The target, a stress-response A/B barrel domain-containing protein from Rhodobacterales, has the sequence: MLRHIVLISFKAEATAAQRDAWRVAVTDMCETSSEVLSFTLGDNIGRGPNHQDSALVADFRDVAAFRRYIASAAHLEYVENHARHVVETIAAIQHEH

The starting design, a helical minibinder of 63 residues, has the sequence: MFEFMKKASPEQRRILERALEIYPEEFERYYELVKERNGGSDEDEEELIPRFAFFVKLILPSR

The predicted pose of the binder on its target:
């Protein structure tokens, strides 16, 4: 299995309502995607200077499944409607699990 | 290569070209979605650069 881990931080101008909408959109996208085997989404509760705002961990069958997910209508709509407006920084890794 | 990429800064263009080399189908699907959302009309090429710059951050490794 492929584990995809994403850390994001929001744009300074992103409102609480926009951040909440982003969380809902990510959750809805991951729940409805047949390629996402399991996922967790959580807000940072740490106080470290390098801590980001939110983390997504999503599991896929393999790299091909991940590629179908990122090209899916649901993911592209999420990018267009939410992520590109509210996300400032992204860090990601993928590992076998 | 998409026409809008020619108007990107040299640094952005290199990143976009690498992403297109690795993920050509994903690039094309996002382009089609953006076009469909605009009613099938041509979109201003300059508006595509920031959209794809962000999209690439999602799909390329940090290096």
């Amino acid at each position: 299995m492929l584990r995809h881990i994403v850390l994001i931080s929001f744009k300074a101008e992103a409102t609480a309502a926009q951040r909440d909408a982003w969380r809902v959109a990510v959750t809805d996208m991951c729940e409805t995607s047949s390629e996402v085997l399991s996922f967790t989404l959580g807000d940072n509760i740490g106080r470290g200077p390098n801590h980001q705002d939110s983390a997504l961990v999503a599991d896929f069958r393999d790299v091909a499944a991940f590629r179908r997910y990122i090209a899916s209508a649901a993911h592209l709509e999420y990018v267009e409607n939410h992520a590109r407006h509210v996300v400032e920084t992204i860090a990601a890794i993928q590992h076998e699990h | 290569m998409f026409e809008f990429m020619k108007k990107a800064s040299p640094e952005q263009r290199r990143i976009l070209e690498r992403a297109l080399e690795i993920y050509p189908e994903e690039f094309e699907r996002y382009y089609e979605l953006v076009k469909e959302r605009n009613g099938g009309s041509d979109e201003d090429e300059e508006e595509l650069i920031p959209r794809f710059a962000f999209f690439v951050k999602l799909i390329l490794p940090s290096r």

The site spans a helical stretch of the target, from Arg67 to Arg84, and the loop and strand that follow. Ile70, Ala71, Leu76, Val79, Ala83, Val87 and Ile90 provide nonpolar surface, while Arg67, Glu77, Glu80, Asn81 and Arg84 offer charges and hydrogen bonds. The binder meets this site mainly with its third and fourth helices. All structures and outcomes described here come from computation, and none has been measured experimentally.

## Trial 1: V34L

With V34L, in the binder's third helix, the modelled interface improves. Val34 only grazes the target's Glu80, whereas Leu34 rests against it. The longer side chain probably reaches the methylene groups of the glutamate, which offer nonpolar surface despite the terminal charge. Elsewhere, binder Phe55 gains contact with target Ile70, and binder Tyr30 loses target Val79. Leu34 is carried forward.

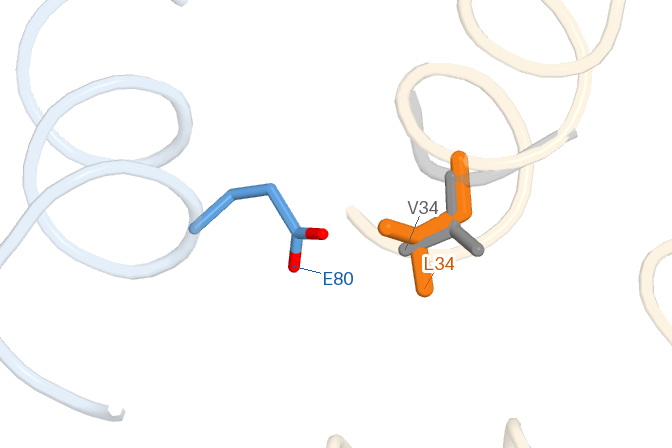
V34L beside target Glu80, with the old side chain in gray, the new one in orange and the target residue in blue. Each close-up shows one of several predicted models, with close polar atoms joined by dashes; the discussion ignores those that don't recur across predictions.

## Trial 2: R37Y

R37Y, one turn further along, ranks far lower than the running best and is discarded. Arg37 forms a salt bridge with the target's Glu77, lies against its Glu80 and hydrogen bonds to its Asn81. With tyrosine, the binder cannot be placed reliably. A neutral, rigid ring is presumably a poor substitute for a flexible cation on this acidic patch.

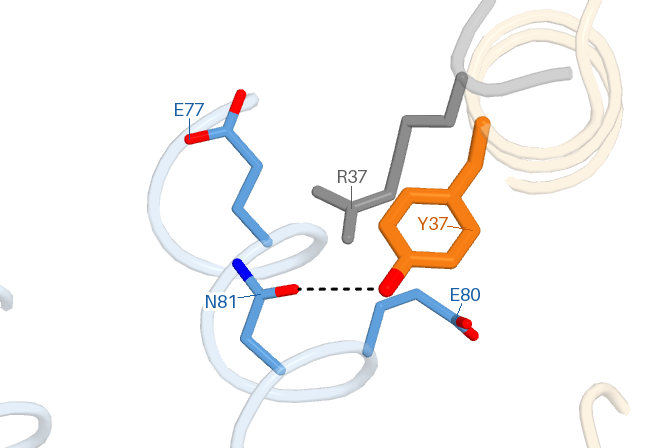
R37Y with target Glu77, Glu80 and Asn81.

## Trial 3: L33M

The third-helix replacement L33M leaves the ranking essentially unchanged. Methionine keeps the leucine's contacts with target Leu76 and Glu77 and adds Glu80, but binder Arg37 loses its salt bridge to Glu77. Gain and loss may cancel, and either nonpolar side chain seems acceptable. The running best retains Leu33.

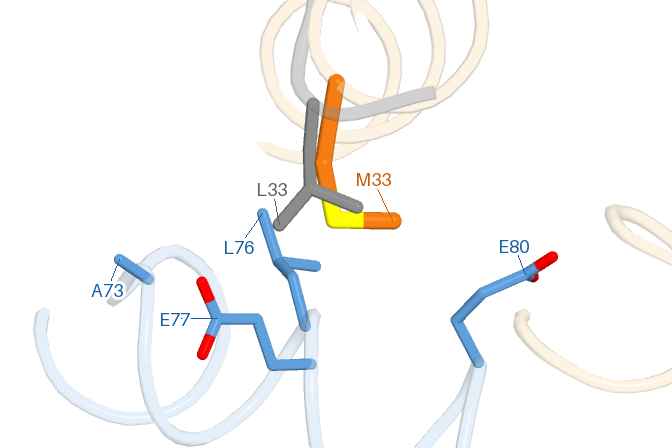
L33M with target Ala73, Leu76, Glu77 and Glu80.

## Trial 4: R51V/F55L

Under R51V/F55L, both in the fourth helix, the modelled interface deteriorates sharply. In the running best, Arg51 makes a salt bridge with target Glu80 and lies against the like-charged target Arg84, while Phe55 covers target Ile70 and Leu76. The variant has no dependable pose and is rejected. Losing the charge, the ring or both could be responsible.

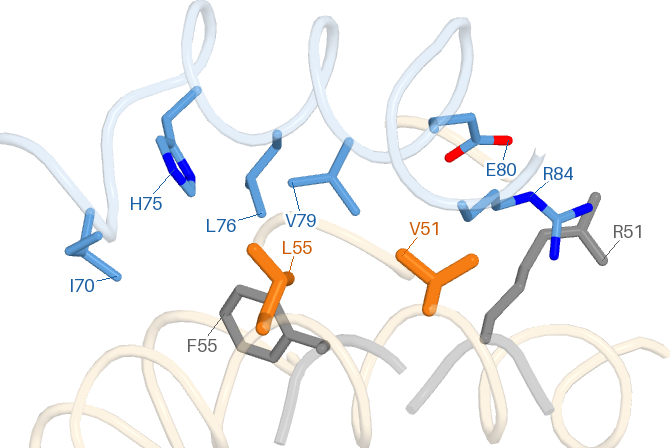
R51V/F55L with target Ile70, His75, Leu76, Val79, Glu80 and Arg84.

## Trial 5: R29A/F52M

Pairing R29A in the third helix with F52M in the fourth gives a design that ranks lower, and neither is kept. Arg29 leans on target Ala71, whereas alanine scarcely reaches that residue or Leu76. Position 52 has no persistent target contact before or after, so any effect there may act through the binder's own packing. Several contacts form elsewhere, but binder Arg51 fits less closely against target Glu80. The cost cannot be assigned to either replacement.

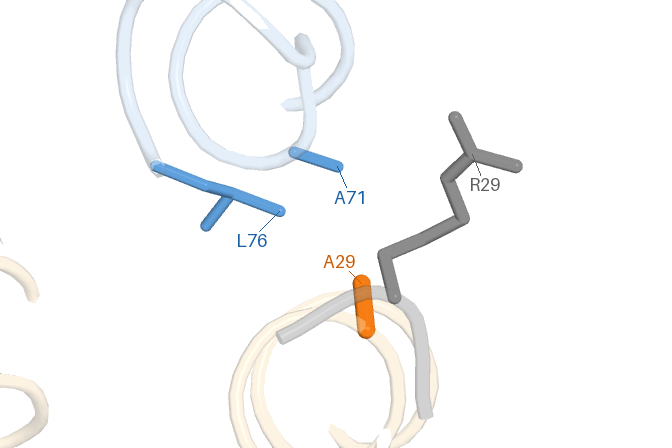
R29A with target Ala71 and Leu76.

## Trial 6: P61G

P61G, in the binder's C-terminal loop, ranks higher and joins the running best. Proline makes no lasting target contact, and glycine merely brushes target Ile90 and Ala92. The larger changes are nearby: binder Lys57 now hydrogen bonds to the backbone of target Glu88 and touches Ile90, and binder Ser62 forms a backbone-to-backbone hydrogen bond with that same isoleucine. Binder Leu58 loses target Val79. Glycine's flexibility plausibly lets the tail settle along the target's strand.

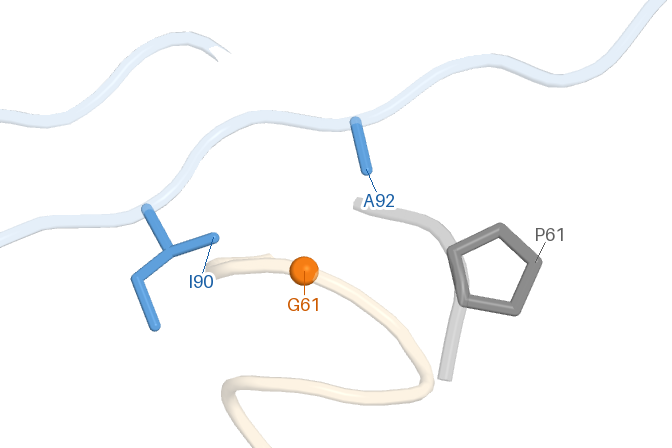
P61G with target Ile90 and Ala92, the old binder superimposed on the new pose.

## Trial 7: R29P/L34A

The third-helix pair R29P/L34A ranks far lower and is dropped. Arg29 and Leu34 contact target Ala71 and Glu80 respectively, but the variant yields no trustworthy arrangement to compare. Proline lacks the amide hydrogen needed within a helix, and alanine gives up leucine's reach. Either could contribute.

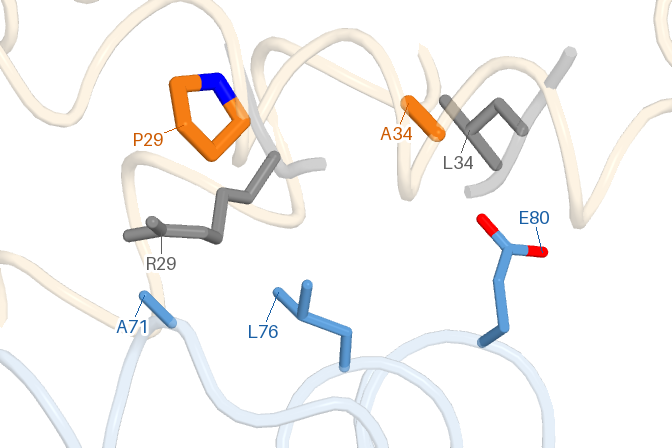
R29P/L34A with target Ala71, Leu76 and Glu80, the variant superimposed on the earlier design's pose.

## Trial 8: E26K/L33E

The modelled interface deteriorates greatly with E26K/L33E, also in the third helix, and the running best stands. Glu26 pairs with target Arg67 and touches Ile70 and Ala71, while Leu33 sits on target Leu76 and Glu77. The variant's placement is uncertain. In the old pose, Lys26 would face an arginine and Glu33 a glutamate, so repulsion at either position is a reasonable explanation.

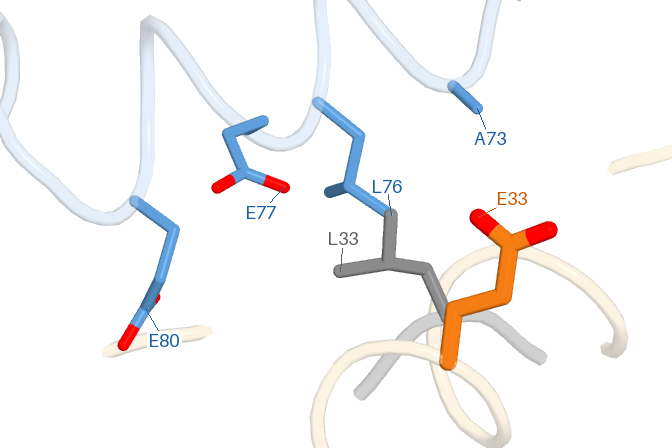
L33E with target Ala73, Leu76, Glu77 and Glu80.

## Trial 9: R29A/D42E

When R29A is combined with D42E, in the loop before the fourth helix, the modelled interface improves, and both are carried forward. Ala29 here preserves the arginine's contact with target Ala71, suggesting that a methyl group suffices. Neither acid at position 42 engages the target steadily, and binder Lys57 loses target Ile90. These contacts do not explain the gain. The contrast with trial 5 could reflect the accompanying replacement or the changed background.

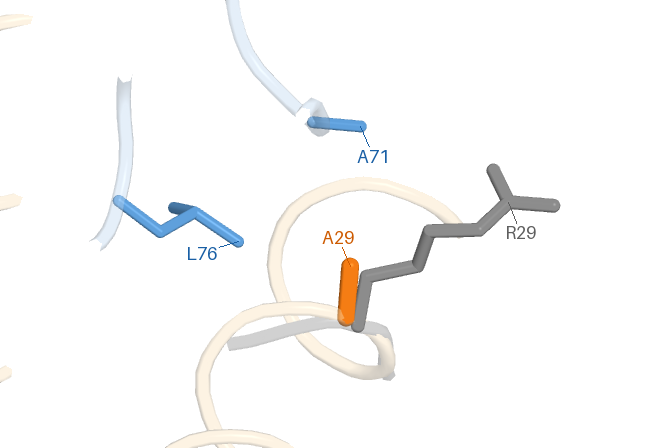
R29A with target Ala71 and Leu76.

## Trial 10: R51Y

On its own, the fourth-helix replacement R51Y ranks far lower and is not adopted. It removes the cation that bridges to target Glu80, and no reliable pose remains. Although tyrosine would relieve the like-charge approach to target Arg84, the arginine's salt bridge and shape appear to matter much more.

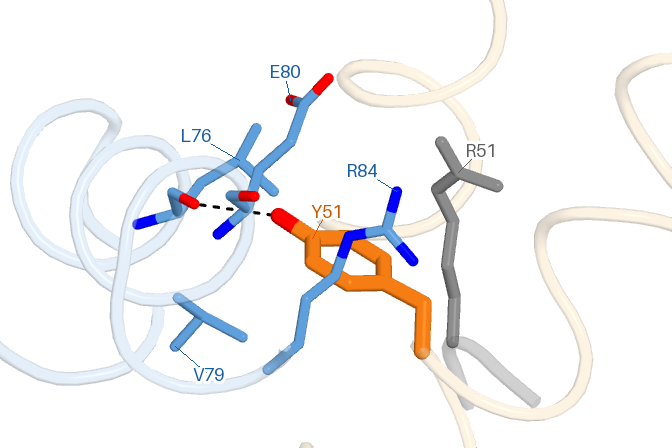
R51Y with target Leu76, Val79, Glu80 and Arg84.

## Trial 11: F54W

F54W enlarges a ring in the fourth helix, and the design ranks lower. Both rings contact target Val79, Ala83, Arg84, Val87 and Ile90. Around the tryptophan design's interface, however, binder Arg37 and Arg51 lose packing against target Glu80, and binder Ile59 leaves target Ile70. New contacts from binder Tyr30 and Leu58 evidently do not compensate. The bulkier indole may shift how the helices sit, and Phe54 stays.

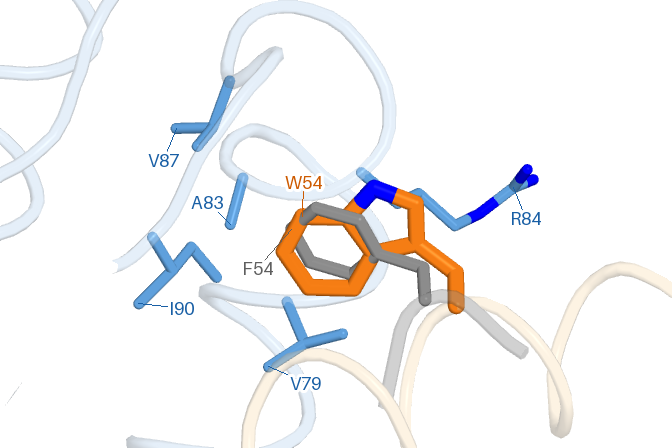
F54W with target Val79, Ala83, Arg84, Val87 and Ile90.

## Trial 12: F55L

At the neighbouring position, F55L alone makes the modelled interface deteriorate, so Phe55 is retained. Phenylalanine spans target Ile70 and Leu76, while leucine reaches only Leu76, probably covering less nonpolar surface. The setback is milder than in trial 4, consistent with R51V having added to the cost there, although the backgrounds differ.

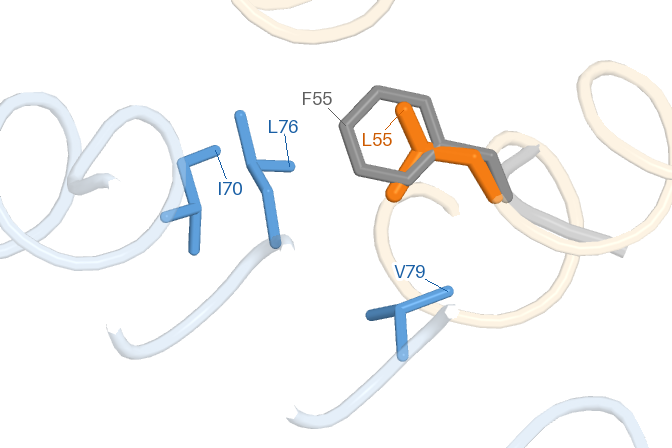
F55L with target Ile70, Leu76 and Val79.

## Trial 13: A29L

Back in the third helix, A29L ranks far lower and is set aside. Alanine sits against target Ala71, but leucine makes only glancing contact with Ala71 and Leu76. Binder Glu26 also loses packing against target Arg67, and binder Phe55 against target Ile70. Size alone is an unlikely cause, since arginine is accommodated here. Leucine's branched shape may fit badly where a slender chain can bend away.

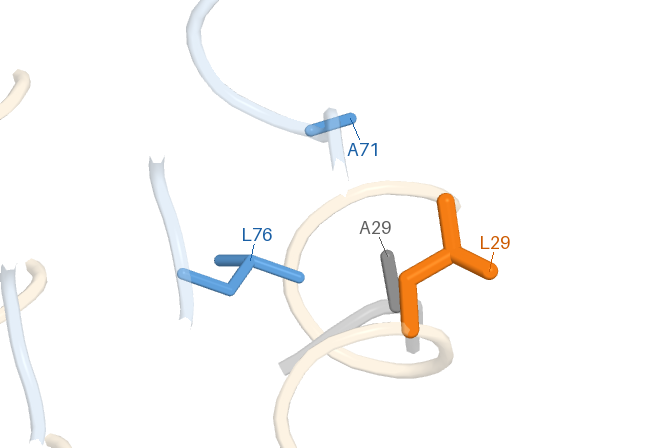
A29L with target Ala71 and Leu76.

## Trial 14: I22M/R37K

I22M/R37K, in the second and third helices, ranks about level with the running best and is not carried forward. Position 22 hydrogen bonds to target Arg67 through its backbone, a bond that methionine preserves. Lys37 stays against target Glu80 and exchanges the hydrogen bond to Asn81 for a salt bridge to Glu77. Together with trial 2, this suggests that a flexible cation is what suits position 37.

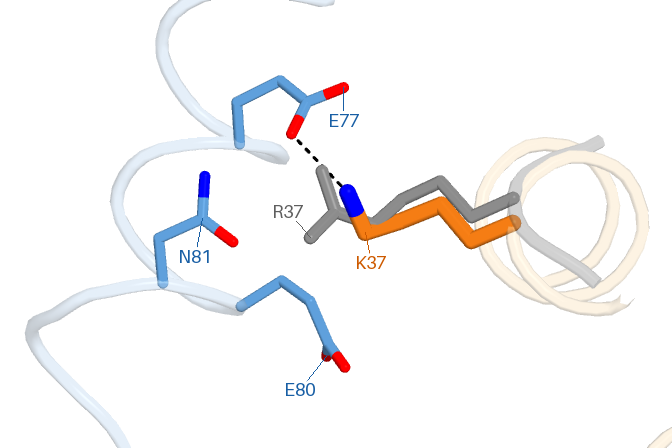
R37K with target Glu77, Glu80 and Asn81.

## Trial 15: K57E/S62V

With K57E/S62V, in the fourth helix and the tail, the modelled interface improves, and the variant becomes the running best. Lys57 and Ser62 hydrogen bond to the backbone of target Glu88 and Ile90 respectively, yet neither new residue keeps a steady target contact. Binder Ile59 moves from target Ile70 to Val79, while binder Phe54 and Phe55 lose target Ile90 and Ile70 respectively. The contacts offer no clear reason for the gain, but the hydrogen bonds to the strand appear dispensable.

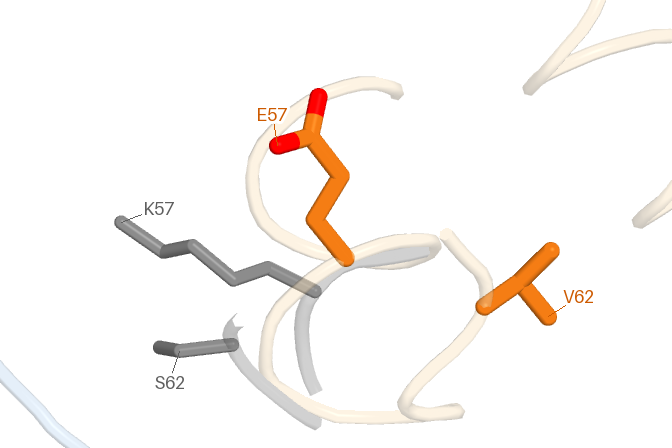
K57E/S62V, the old binder superimposed on the new pose, with no target residue close enough to draw.

## Trial 16: Y30V/R51N

Y30V/R51N alters the third and fourth helices together and ranks far lower, leaving the running best in place. Tyr30 lies on target Leu76 and hydrogen bonds to Glu80, the same glutamate that binder Arg51 pairs with. The variant finds no convincing position on the target. Both new side chains are shorter and probably leave Glu80 poorly partnered, though their separate effects are unknown.

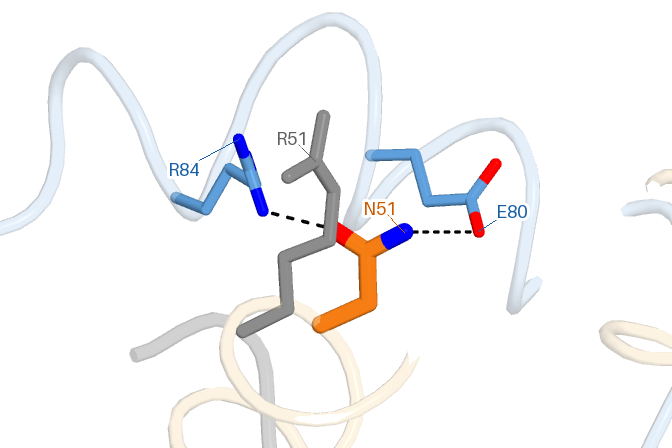
R51N with target Glu80 and Arg84.

## Trial 17: R18L/E26A

The modelled interface deteriorates with R18L/E26A, in the second and third helices, and the pair is rejected. Position 18 has no sustained target contact in either form. Ala26 touches target Ile70 and Ala71 but cannot make the glutamate's salt bridge to Arg67. Among other shifts, binder Tyr23 gains target Phe66 and Ile70, while binder Ala29, Leu33 and Arg51 lose some packing. The missing salt bridge is a tempting explanation, but this trial does not isolate it.

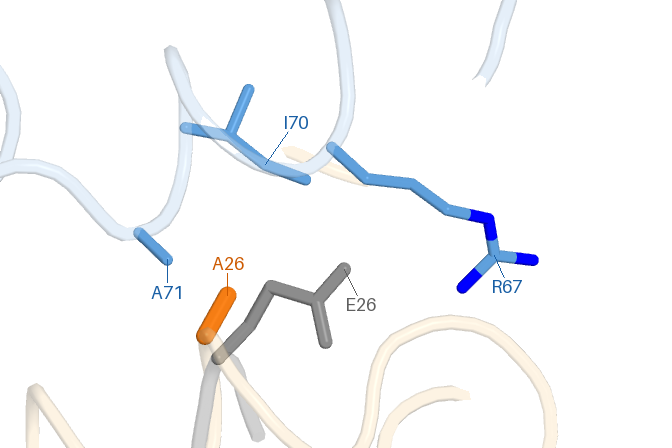
E26A with target Arg67, Ile70 and Ala71.

## Trial 18: R18L

R18L by itself ranks far lower and is discarded. Neither side chain engages the target steadily, yet contacts rearrange elsewhere: some form, while binder Arg51 loses packing against target Glu80 and binder Ile59 leaves target Val79. This hardly explains so large a drop, and an effect on the binder's own fold or charge is possible. R18L could therefore account for the loss in trial 17, where E26A seems, if anything, to soften it.

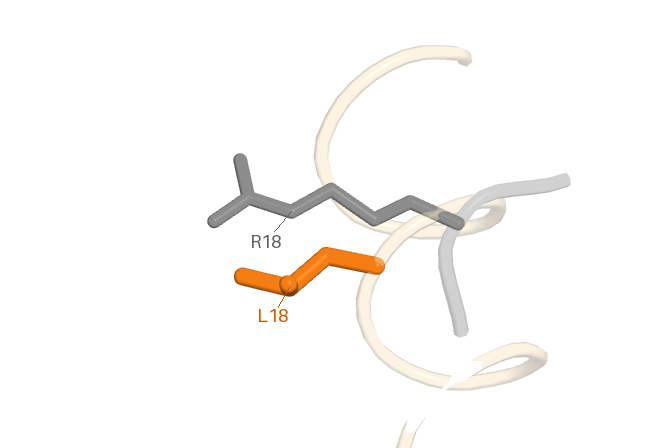
R18L, with no target residue close enough to draw.

## Trial 19: Y30V/R51Q

Combining Y30V with R51Q makes the modelled interface deteriorate severely, and neither is kept. As in trial 16, the hydroxyl and the cation that engage target Glu80 are both removed, and the binder cannot be positioned with confidence. Glutamine is longer than asparagine but still neutral, and its extra reach does not rescue a design carrying Val30.

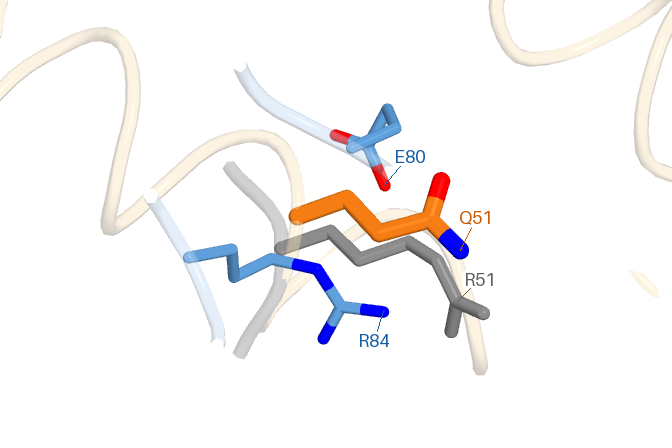
R51Q with target Glu80 and Arg84.

## The resulting design

The best design overall comes from trial 15 and carries V34L, P61G, R29A/D42E and K57E/S62V. It ranks far higher than the starting design, and its interface is predicted with confidence.

Its sequence is: MFEFMKKASPEQRRILERALEIYPEEFEAYYELLKERNGGSEEDEEELIPRFAFFVELILGVR

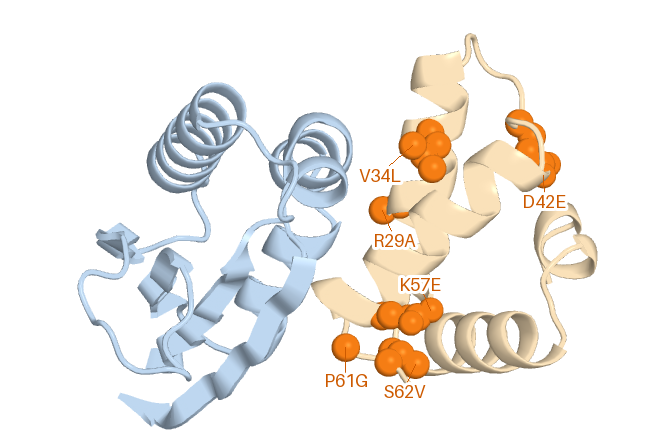
The final complex, with the target in pale blue, the binder in pale orange and the side chains that differ from the start as orange spheres.

## What the target asks of a binder

The predictions favor a binder that surrounds the target's Glu80, with arginine at position 51, leucine at 34 and a flexible cation at 37 that can also reach target Glu77. Binder Tyr30 adds a hydrogen bond to Glu80, although it is never replaced alone. Against the target's nonpolar surface, they favor phenylalanine over tryptophan at 54 and over leucine at 55, with leucine or methionine at 33 and supporting contacts from binder Leu58 and Ile59. Alanine suits position 29, opposite target Ala71. Binder Glu26 complements target Arg67, but that salt bridge is not shown to be essential.

The predictions disfavor tyrosine at 37 or 51 and leucine at 29. On the weaker evidence of paired replacements, they also argue against lysine at 26 with glutamate at 33, and against proline at 29 with alanine at 34. Away from the main contacts, they favor glycine over proline at 61 and arginine over leucine at 18, so a position without a steady target contact should not be assumed free to vary.